Client: Which surface of the target, a BPSL0067 family protein from Nannocystis, does this minibinder cover?

The target sequence is MPFVCTNYLNHVGKQKKDNGSCVRLVQLACAGVPNTSLWRPGKQVKGNDIAPGTVIATFNAEGRYPNLRRGNHAAFYHSQDRHTLTVVDQYVGARSIRKSNYKFDNPGGSLTANADTYYVVETEASLRSGS

The starting binder is QSEAEISKLFGPDNQAFDFFEQKLKDAGLSPEERAFHTKKFEEAYDALLYEIAADPGLSNEEKIALLDEKTEEMEKRMLAEAKRAKAEGRPPNQ

Predicted starting complex, target first:
């Protein structure tokens, strides 16, 4: 089962949590979100029905969220339309916790700039129990 | 140069920030020491994003590649400074 925290909107506009990293927001604002080494990709966000407040992230080709120099992001899902994924997140360049928009079909940007690359965060345990 | 243009090209990317803080932890820096050096890294990284994004002489692919290169350079330089300051006994936040 995915990690869903329905009070995620309460953080919008507030000071970034902890060191300001995207992972720390979802871990501190959503109970039970584990260390990223345990994260596995669930359902792709693009074109699917996702509960608002669900923790989503990008994953590498091996299906992992690595602690590398660049390339991954995590957020709370808010909504999507045909062109745009809207999330609640924090990250290095943001001044506060915010609603952010990322475009689908964005081949000209980096991995995290392309909304096609986001999946629901699960673990091996949560995937086994939910399937 | 706008926040929206930065996001479209580079997206949100906190990995350099978390990666750098992990290197500080591995080097034995205290939470206070890590907070100081991580804040300096964040400021430098933000400036780098805007500088690269604004360069009209670079394609988007070149901008992404340059950000990767400059982030690695910055990480190595700032990690070395953080280790040196700790070894010299300098408190953060002088």
């Amino acid at each position: 089962m995915p990690f869903v925290c329905t009070n995620y909107l309460n953080h919008v506009g507030k000071q970034k949590k902890d060191n300001g990293s995207c992972v720390r927001l979802v871990q501190l604002a959503c109970a039970g979100v584990p260390n990223t080494s345990l994260w596995r990709p669930g359902k792709q966000v693009k074109g699917n029905d996702i509960a608002p407040g669900t923790v989503i992230a990008t994953f590498n080709a091996e299906g992992r969220y690595p602690n590398l120099r660049r390339g991954n992001h995590a957020a709370f899902y808010h909504s999507q339309d045909r062109h745009t994924l809207t999330v609640v997140d924090q990250y290095v360049g943001a001044r506060s916790i915010r609603k952010s928009n990322y475009k689908f079909d964005n081949p000209g940007g980096s991995l995290t700039a392309n909304a096609d690359t986001y999946y629901v965060v699960e673990t091996e345990a949560s995937l086994r129990s939910g399937s | 140069q706008s926040e929206a243009e930065i996001s479209k090209l580079f997206g949100p990317d906190n990995q350099a920030f978390d990666f750098f803080e992990q290197k500080l932890k591995d080097a034995g820096l205290s939470p206070e020491e890590r907070a100081f050096h991580t804040k300096k890294f964040e400021e430098a990284y933000d400036a780098l994003l805007y500088e690269i994004a604004a360069d009209p002489g670079l394609s988007n692919e070149e901008k992404i590649a340059l950000l990767d290169e400059k982030t690695e350079e910055m990480e190595k330089r700032m990690l070395a400074e953080a280790k040196r300051a700790k070894a010299e006994g300098r408190p953060p936040n002088q």

Consultant: Mostly loops, around target Asn19 to Ser21, Tyr65 to His73, Tyr91 to Gly93 and Asn106 to Ser110. The binder meets them with four helices and the loop between the first two. The structures are predictions and the binding outcomes are calculated from them, so neither is measured. Each round changes the best binder so far, called the reference.

Client: What does Phe19 to Pro do?

Consultant: The variant is predicted to bind more weakly. Phe19, in helix 2, rests against target Leu68 and Arg69; with proline, no reliable complex emerges. Proline removes the aromatic ring and probably strains the helix too.

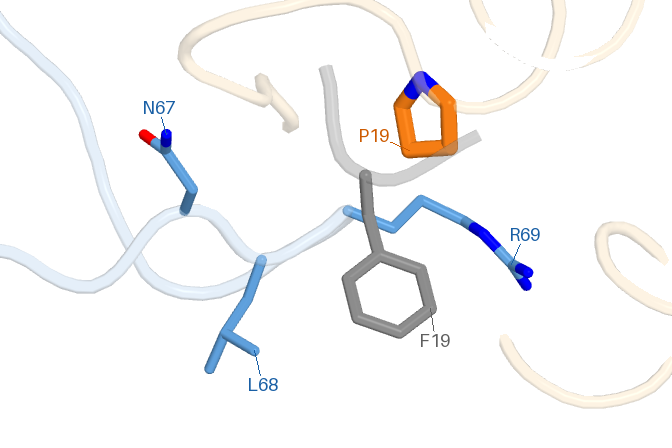
Phe19 to Pro beside target Asn67, Leu68 and Arg69, with the old side chain gray, the new one orange and target residues blue. The close-ups each come from a single predicted structure, whose polar contacts are dashed; the discussion ignores those that don't recur across predictions.

Client: And Tyr45 to Arg with Asp68 to Ser?

Consultant: Weaker predicted binding, with an uncertain pose. Tyr45 in helix 3 only grazes target Arg70 and Val92, while Asp68 in helix 4 forms a salt bridge with that arginine. Removing a negative charge and adding a positive one nearby could both hurt.

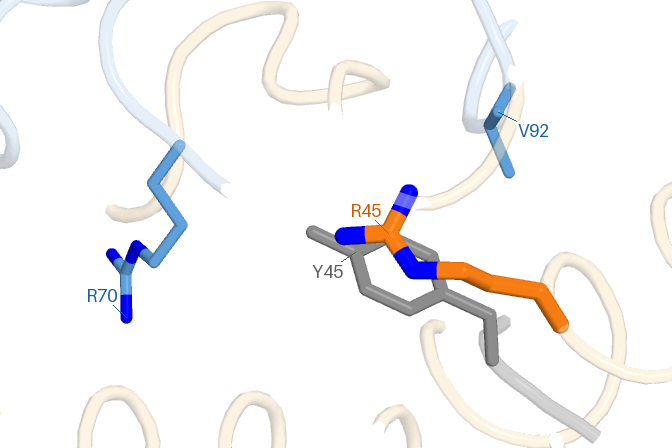
Tyr45 to Arg with target Arg70 and Val92.

Client: How about Phe19 to Met with Glu42 to Trp?

Consultant: This pair is expected to bind more weakly, and cannot be placed dependably. Methionine lacks the flat ring that lies against target Leu68 and Arg69. Tryptophan cannot replace the salt bridge from Glu42, in helix 3, to target Lys16. Either loss may matter.

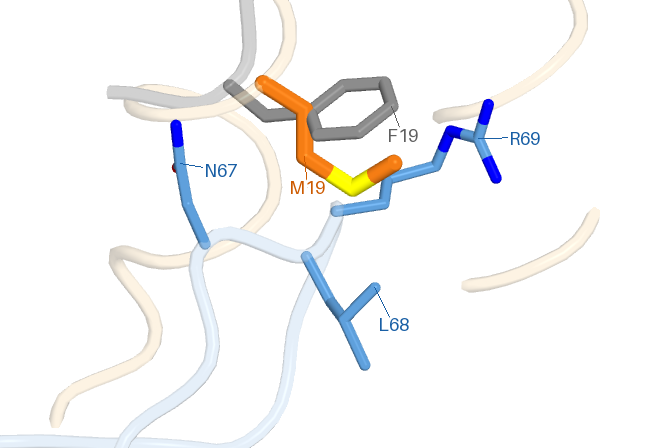
Phe19 to Met, laid onto the earlier design's pose, with target Asn67, Leu68 and Arg69.

Client: Ser7 to Leu with Asp18 to Ser?

Consultant: Predicted binding stays about the same, so the reference stands. In helix 1, leucine settles against target Tyr91 and Tyr102, where serine makes little contact. In helix 2, Ser18 preserves the aspartate's hydrogen bond to target Ser21. The added packing brings no net gain in this pair.

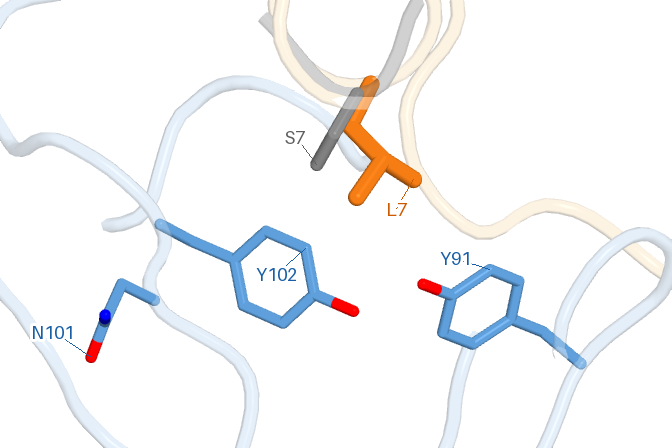
Ser7 to Leu with target Tyr91, Asn101 and Tyr102.

Client: What happens with Gln15 to Asn?

Consultant: It is predicted to bind about as tightly, and is not kept. Gln15, opening helix 2, touches target Tyr65, Arg69, Arg70 and Asn72 and hydrogen-bonds to the backbone of target Pro66. The shorter amide keeps Arg69 and bonds to the backbone of target Leu68 instead, which may compensate.

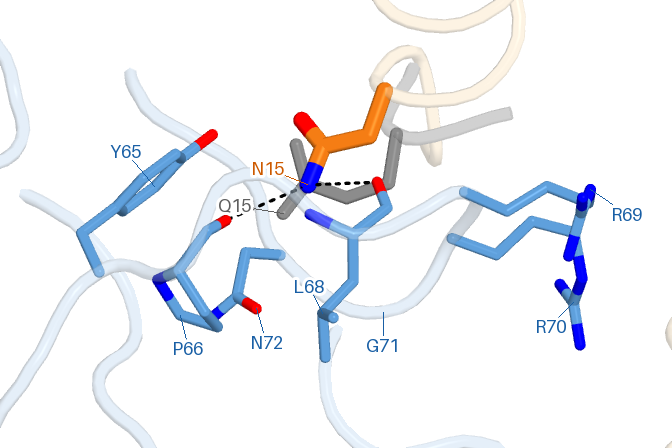
Gln15 to Asn among target Tyr65, Pro66, Leu68, Arg69, Arg70 and Asn72.

Client: Ile64 to Met with Glu72 to Phe?

Consultant: Together they weaken predicted binding and leave the pose unresolved. In the reference, these helix 4 residues lie against the target, Ile64 at Gly109 and Ser110, Glu72 at Arg69. Losing an acid beside that arginine is a plausible cause, but methionine may also fit poorly.

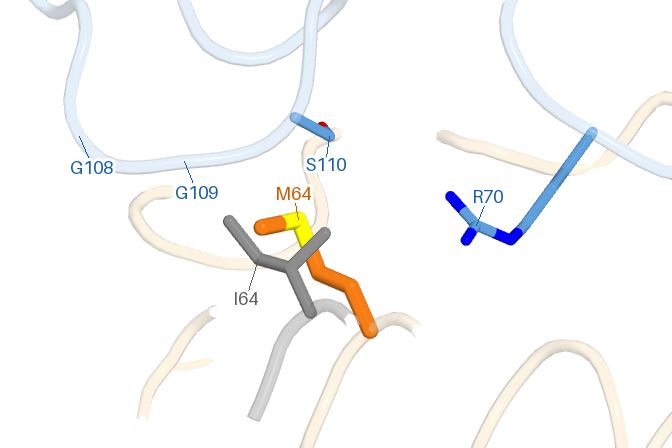
Ile64 to Met with target Arg70, Gly108, Gly109 and Ser110.

Client: And Asp18 to Leu with Leu67 to Tyr?

Consultant: The model has this binding more weakly, with no trustworthy pose. Unlike aspartate or serine, leucine cannot offer target Ser21 a side-chain hydrogen bond. Tyrosine also adds bulk where Leu67, in helix 4, meets target Arg70, so the cause is unclear.

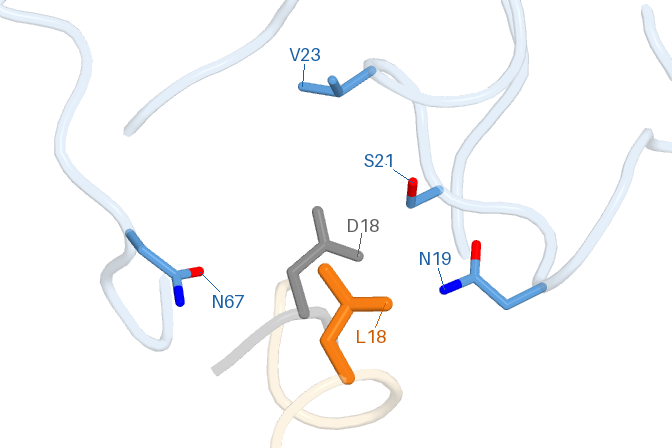
Asp18 to Leu with target Asn19, Ser21, Val23 and Asn67.

Client: What about Phe10 to Leu with Asn14 to His?

Consultant: Predicted binding weakens, and the binder's placement is doubtful. Phe10, ending helix 1, hydrogen-bonds through its backbone to target Ser110 and Thr112. Asn14, in the following loop, nestles among target Ser21, Cys22, Tyr91 and Val92. Histidine may crowd that niche, or leucine may support the backbone less well.

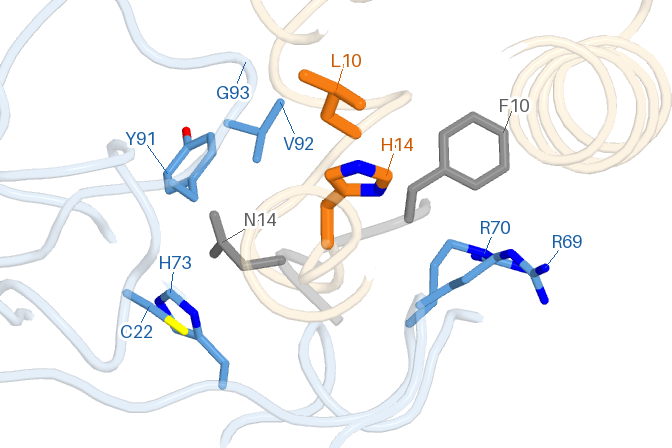
Asn14 to His and Phe10 to Leu, with target Cys22, Arg70, His73, Tyr91 and Val92.

Client: Asn14 to Trp with Glu42 to Trp?

Consultant: That is predicted to bind more weakly, without a convincing complex. Asn14's hydrogen bond to the backbone of target Val92 and Glu42's salt bridge to target Lys16 both depend on polar side chains. Large rings probably suit these sites poorly, though neither substitution appears alone.

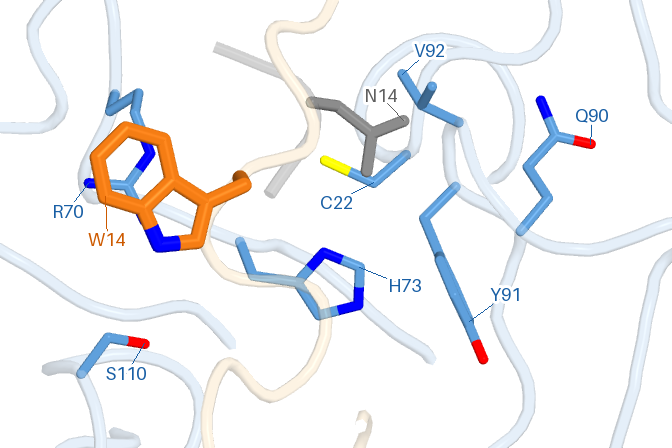
Asn14 to Trp, laid onto the earlier design's pose, with target Cys22, His73, Tyr91 and Val92.

Client: How does Phe17 to Asn with Leu49 to Lys fare?

Consultant: It is predicted to bind more tightly and becomes the reference. Asn17, in helix 2, retains the phenylalanine's contacts with target Asn19 and Val92 and adds a hydrogen bond to the Asn19 backbone. In helix 3, Lys49 bonds to the Val92 backbone, whereas leucine has no consistent partner. Binder Glu42 and Asp46 also engage target Gly93. Polar groups seem to suit these loop backbones, but the credit belongs to the pair.

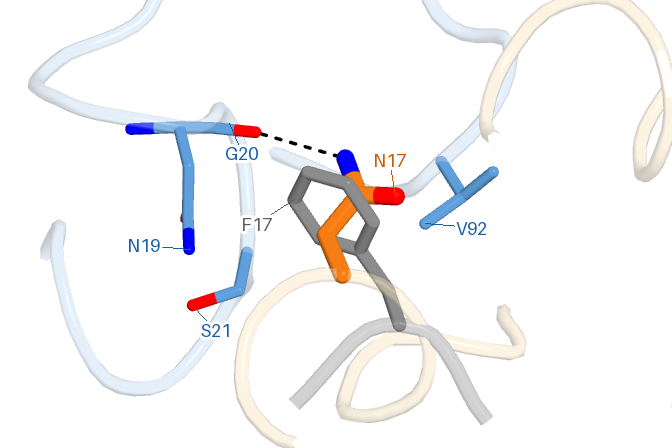
Phe17 to Asn with target Asn19, Gly20, Ser21 and Val92.

Client: And Phe19 to Tyr?

Consultant: Expected binding hardly changes, and Phe19 stays. Both rings lie against target Asn67, Leu68 and Arg69. Given the proline and methionine variants, the ring seems useful and the hydroxyl merely tolerated.

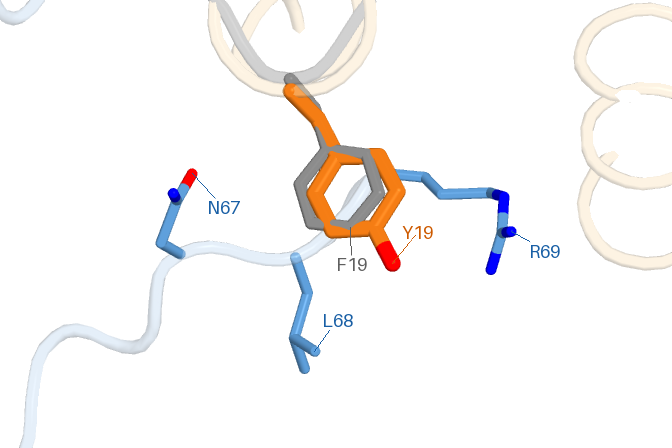
Phe19 to Tyr with target Asn67, Leu68 and Arg69.

Client: Lys23 to Arg?

Consultant: This is predicted to bind much as the reference does, and is not adopted. Either residue places a positive charge in helix 2 near target Arg69, so any repulsion presumably remains.

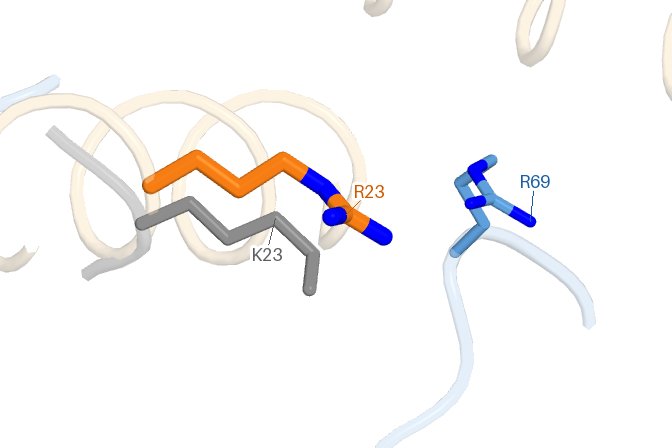
Lys23 to Arg beside target Arg69.

Client: What does Phe10 to Glu do?

Consultant: It is predicted to bind far more weakly, and no credible pose remains. Phe10's hydrogen bonds to target Ser110 and Thr112 use its backbone, so they don't explain this directly. The ring may hold the end of helix 1 in shape, a job a charged side chain would do poorly.

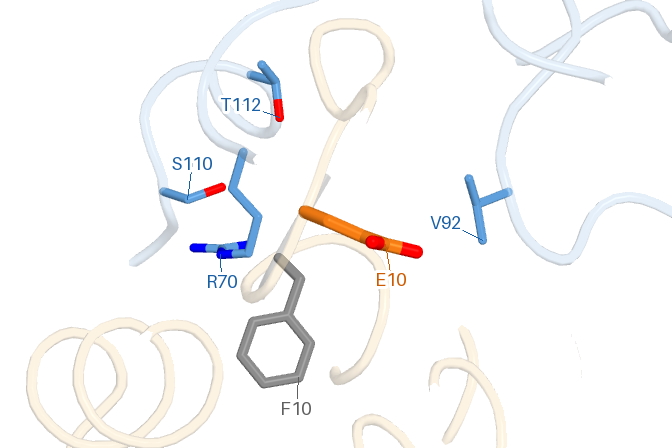
Phe10 to Glu, laid onto the earlier design's pose, with target Arg70, Val92, Ser110 and Thr112.

Client: Asp13 to Phe with Glu21 to Ile?

Consultant: Predicted binding is much weaker, with the pose in doubt. Asp13, in the loop, forms a salt bridge with target Arg70. Glu21, in helix 2, hydrogen-bonds to target Asn19, although it sits near the target's negative Asp18. Hydrophobic side chains can make neither bond, but their separate effects are unknown.

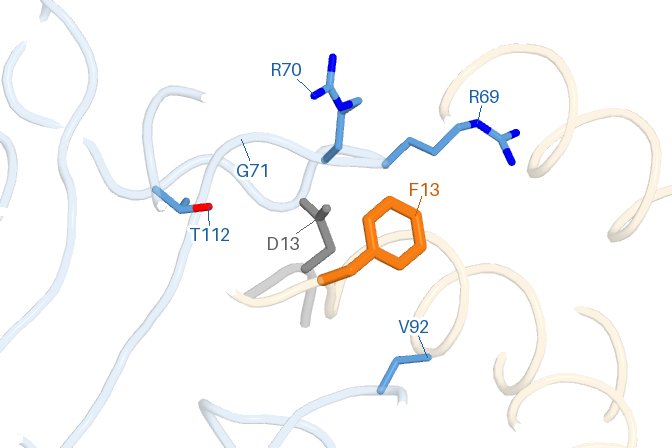
Asp13 to Phe with target Arg69, Arg70, Gly71, Val92 and Thr112.

Client: And Asn14 to Ser with Ile64 to Leu?

Consultant: The prediction is tighter binding, and both enter the reference. Where Asn14 rests on target Cys22 and Tyr91, serine touches Ser21 and Tyr91 and hydrogen-bonds to the Cys22 backbone. Leu64 keeps the contact with target Ser110, and its backbone bonds to target Arg70. Binder Asp13 trades its Arg70 salt bridge for a backbone bond with target Val92. A small residue may let the loop seat better, consistent with the histidine and tryptophan variants, though leucine could contribute.

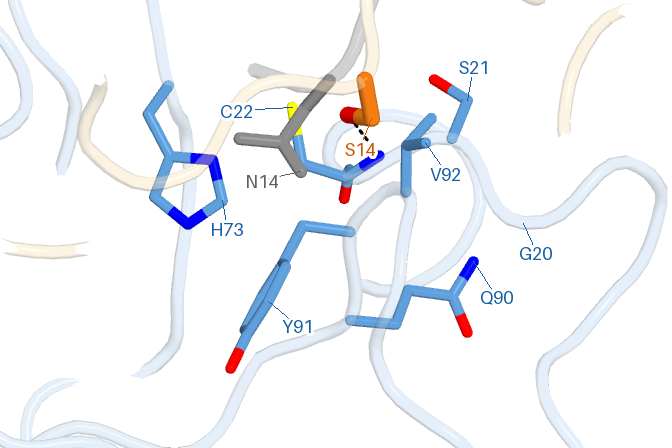
Asn14 to Ser with target Ser21, Cys22, Tyr91 and Val92.

Client: How about Glu21 to Arg with Glu75 to Asn?

Consultant: They are expected to bind more weakly. Arg21 touches target Asn19 without the glutamate's hydrogen bond, and Asn75, in helix 4, gives up the salt bridge to target Arg69. Binder Asn17 and Asp18 also lose bonds to Asn19, and binder Glu42 its bridge to target Lys16. The loss may therefore be spread across this polar network.

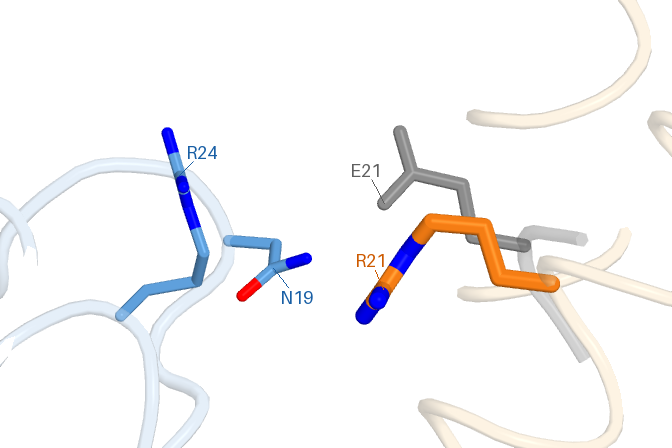
Glu21 to Arg with target Asn19 and Arg24.

Client: What about Thr71 to Leu?

Consultant: This variant is predicted to bind far more tightly and takes over as the reference. Thr71, in helix 4, only brushes target Arg69, and leucine only brushes Arg69 and Arg70, so contacts don't explain the gain. Leucine favors helices more than threonine and may steady this part of the binder.

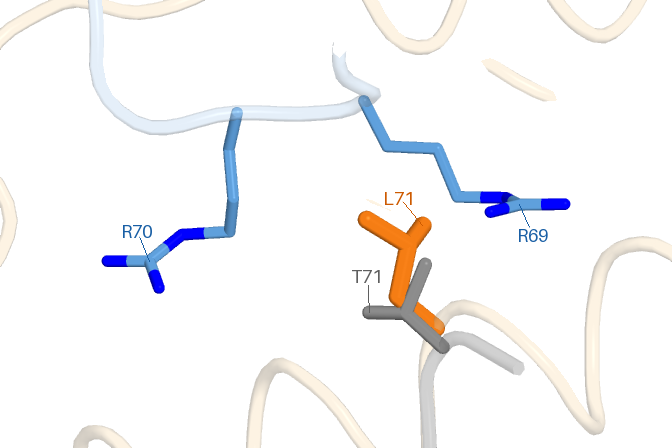
Thr71 to Leu with target Arg69 and Arg70.

Client: Leu9 to Tyr with Asp46 to Ser?

Consultant: Modelled binding is weaker. Tyr9, in helix 1, keeps the backbone hydrogen bond with target Ser110, but Ser46, in helix 3, scarcely reaches target Gly93, which aspartate rests against. Binder Glu3 loses its salt bridge to target Arg98, and binder Gln15 its bond to the backbone of target Leu68. Either substitution might shift how the binder sits.

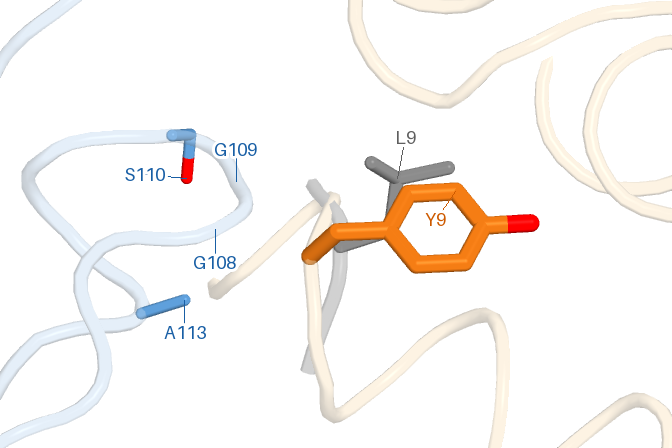
Leu9 to Tyr with target Gly108, Gly109, Ser110 and Ala113.

Client: And Gln15 to Asn with Asn17 to Ile?

Consultant: The pair is predicted to bind more weakly. Position 15 leaves target Tyr65 and Leu68 for His73 and Tyr91, while Ile17 loses the bond to the backbone of target Asn19 and meets target Arg70. Such different partners suggest a repositioned binder. Asn15 alone is neutral on the starting design, which casts suspicion on isoleucine, but the background differs.

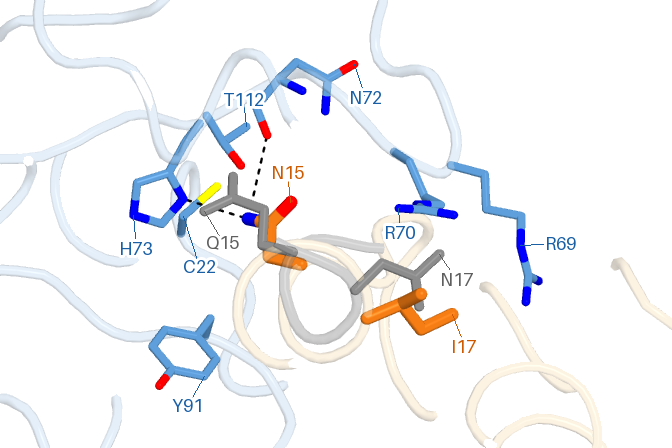
Gln15 to Asn and Asn17 to Ile, the old binder laid onto the new pose, with target Arg70, His73 and Tyr91.

Client: Which design comes out best overall?

Consultant: The one carrying Asn14 to Ser, Phe17 to Asn, Leu49 to Lys, Ile64 to Leu and Thr71 to Leu. It is predicted to bind far more tightly than the start, with a confidently modelled interface.

Its sequence is QSEAEISKLFGPDSQANDFFEQKLKDAGLSPEERAFHTKKFEEAYDALKYEIAADPGLSNEEKLALLDEKLEEMEKRMLAEAKRAKAEGRPPNQ

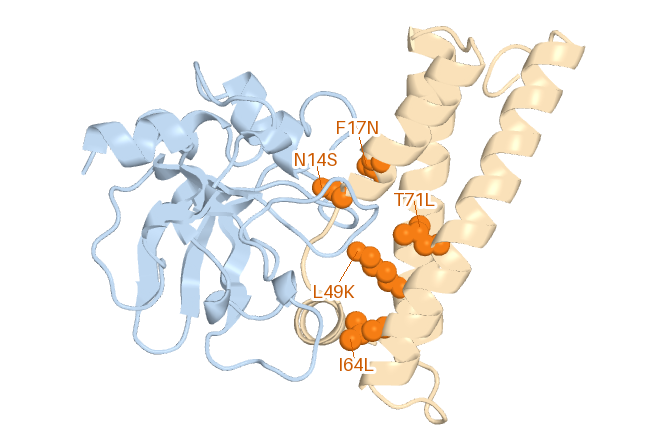
The whole final complex, with the target pale blue, the binder pale orange and side chains that differ from the start as orange spheres.

Client: So what does this target want from a binder?

Consultant: The predictions favor a close-fitting loop supported by polar contacts. Binder positions 8 to 13 offer backbone hydrogen bonds to target Asn106, Ser110, Thr112 and Val92, with Phe10 retained. Position 14 appears to want something small and polar beside target Cys22 and Tyr91. Position 15 suits an amide, and 17, 18 and 21 suit hydrogen-bonding side chains facing target Asn19 and Ser21. Position 19 favors an aromatic ring against target Leu68 and Arg69.

Around these, binder acids at 3, 42, 68 and 75 pair with target Arg98, Lys16, Arg70 and Arg69, respectively. Leucine at 71 gives the clearest single gain. Leu64 and Lys49 each arrive with a partner, and Lys49's bond does not persist in the final model.

The predictions argue against proline at 19 and glutamate at 10. Less certainly, because the evidence comes from pairs, they argue against large rings at 14 and against removing the acids that face the target's lysine and arginines.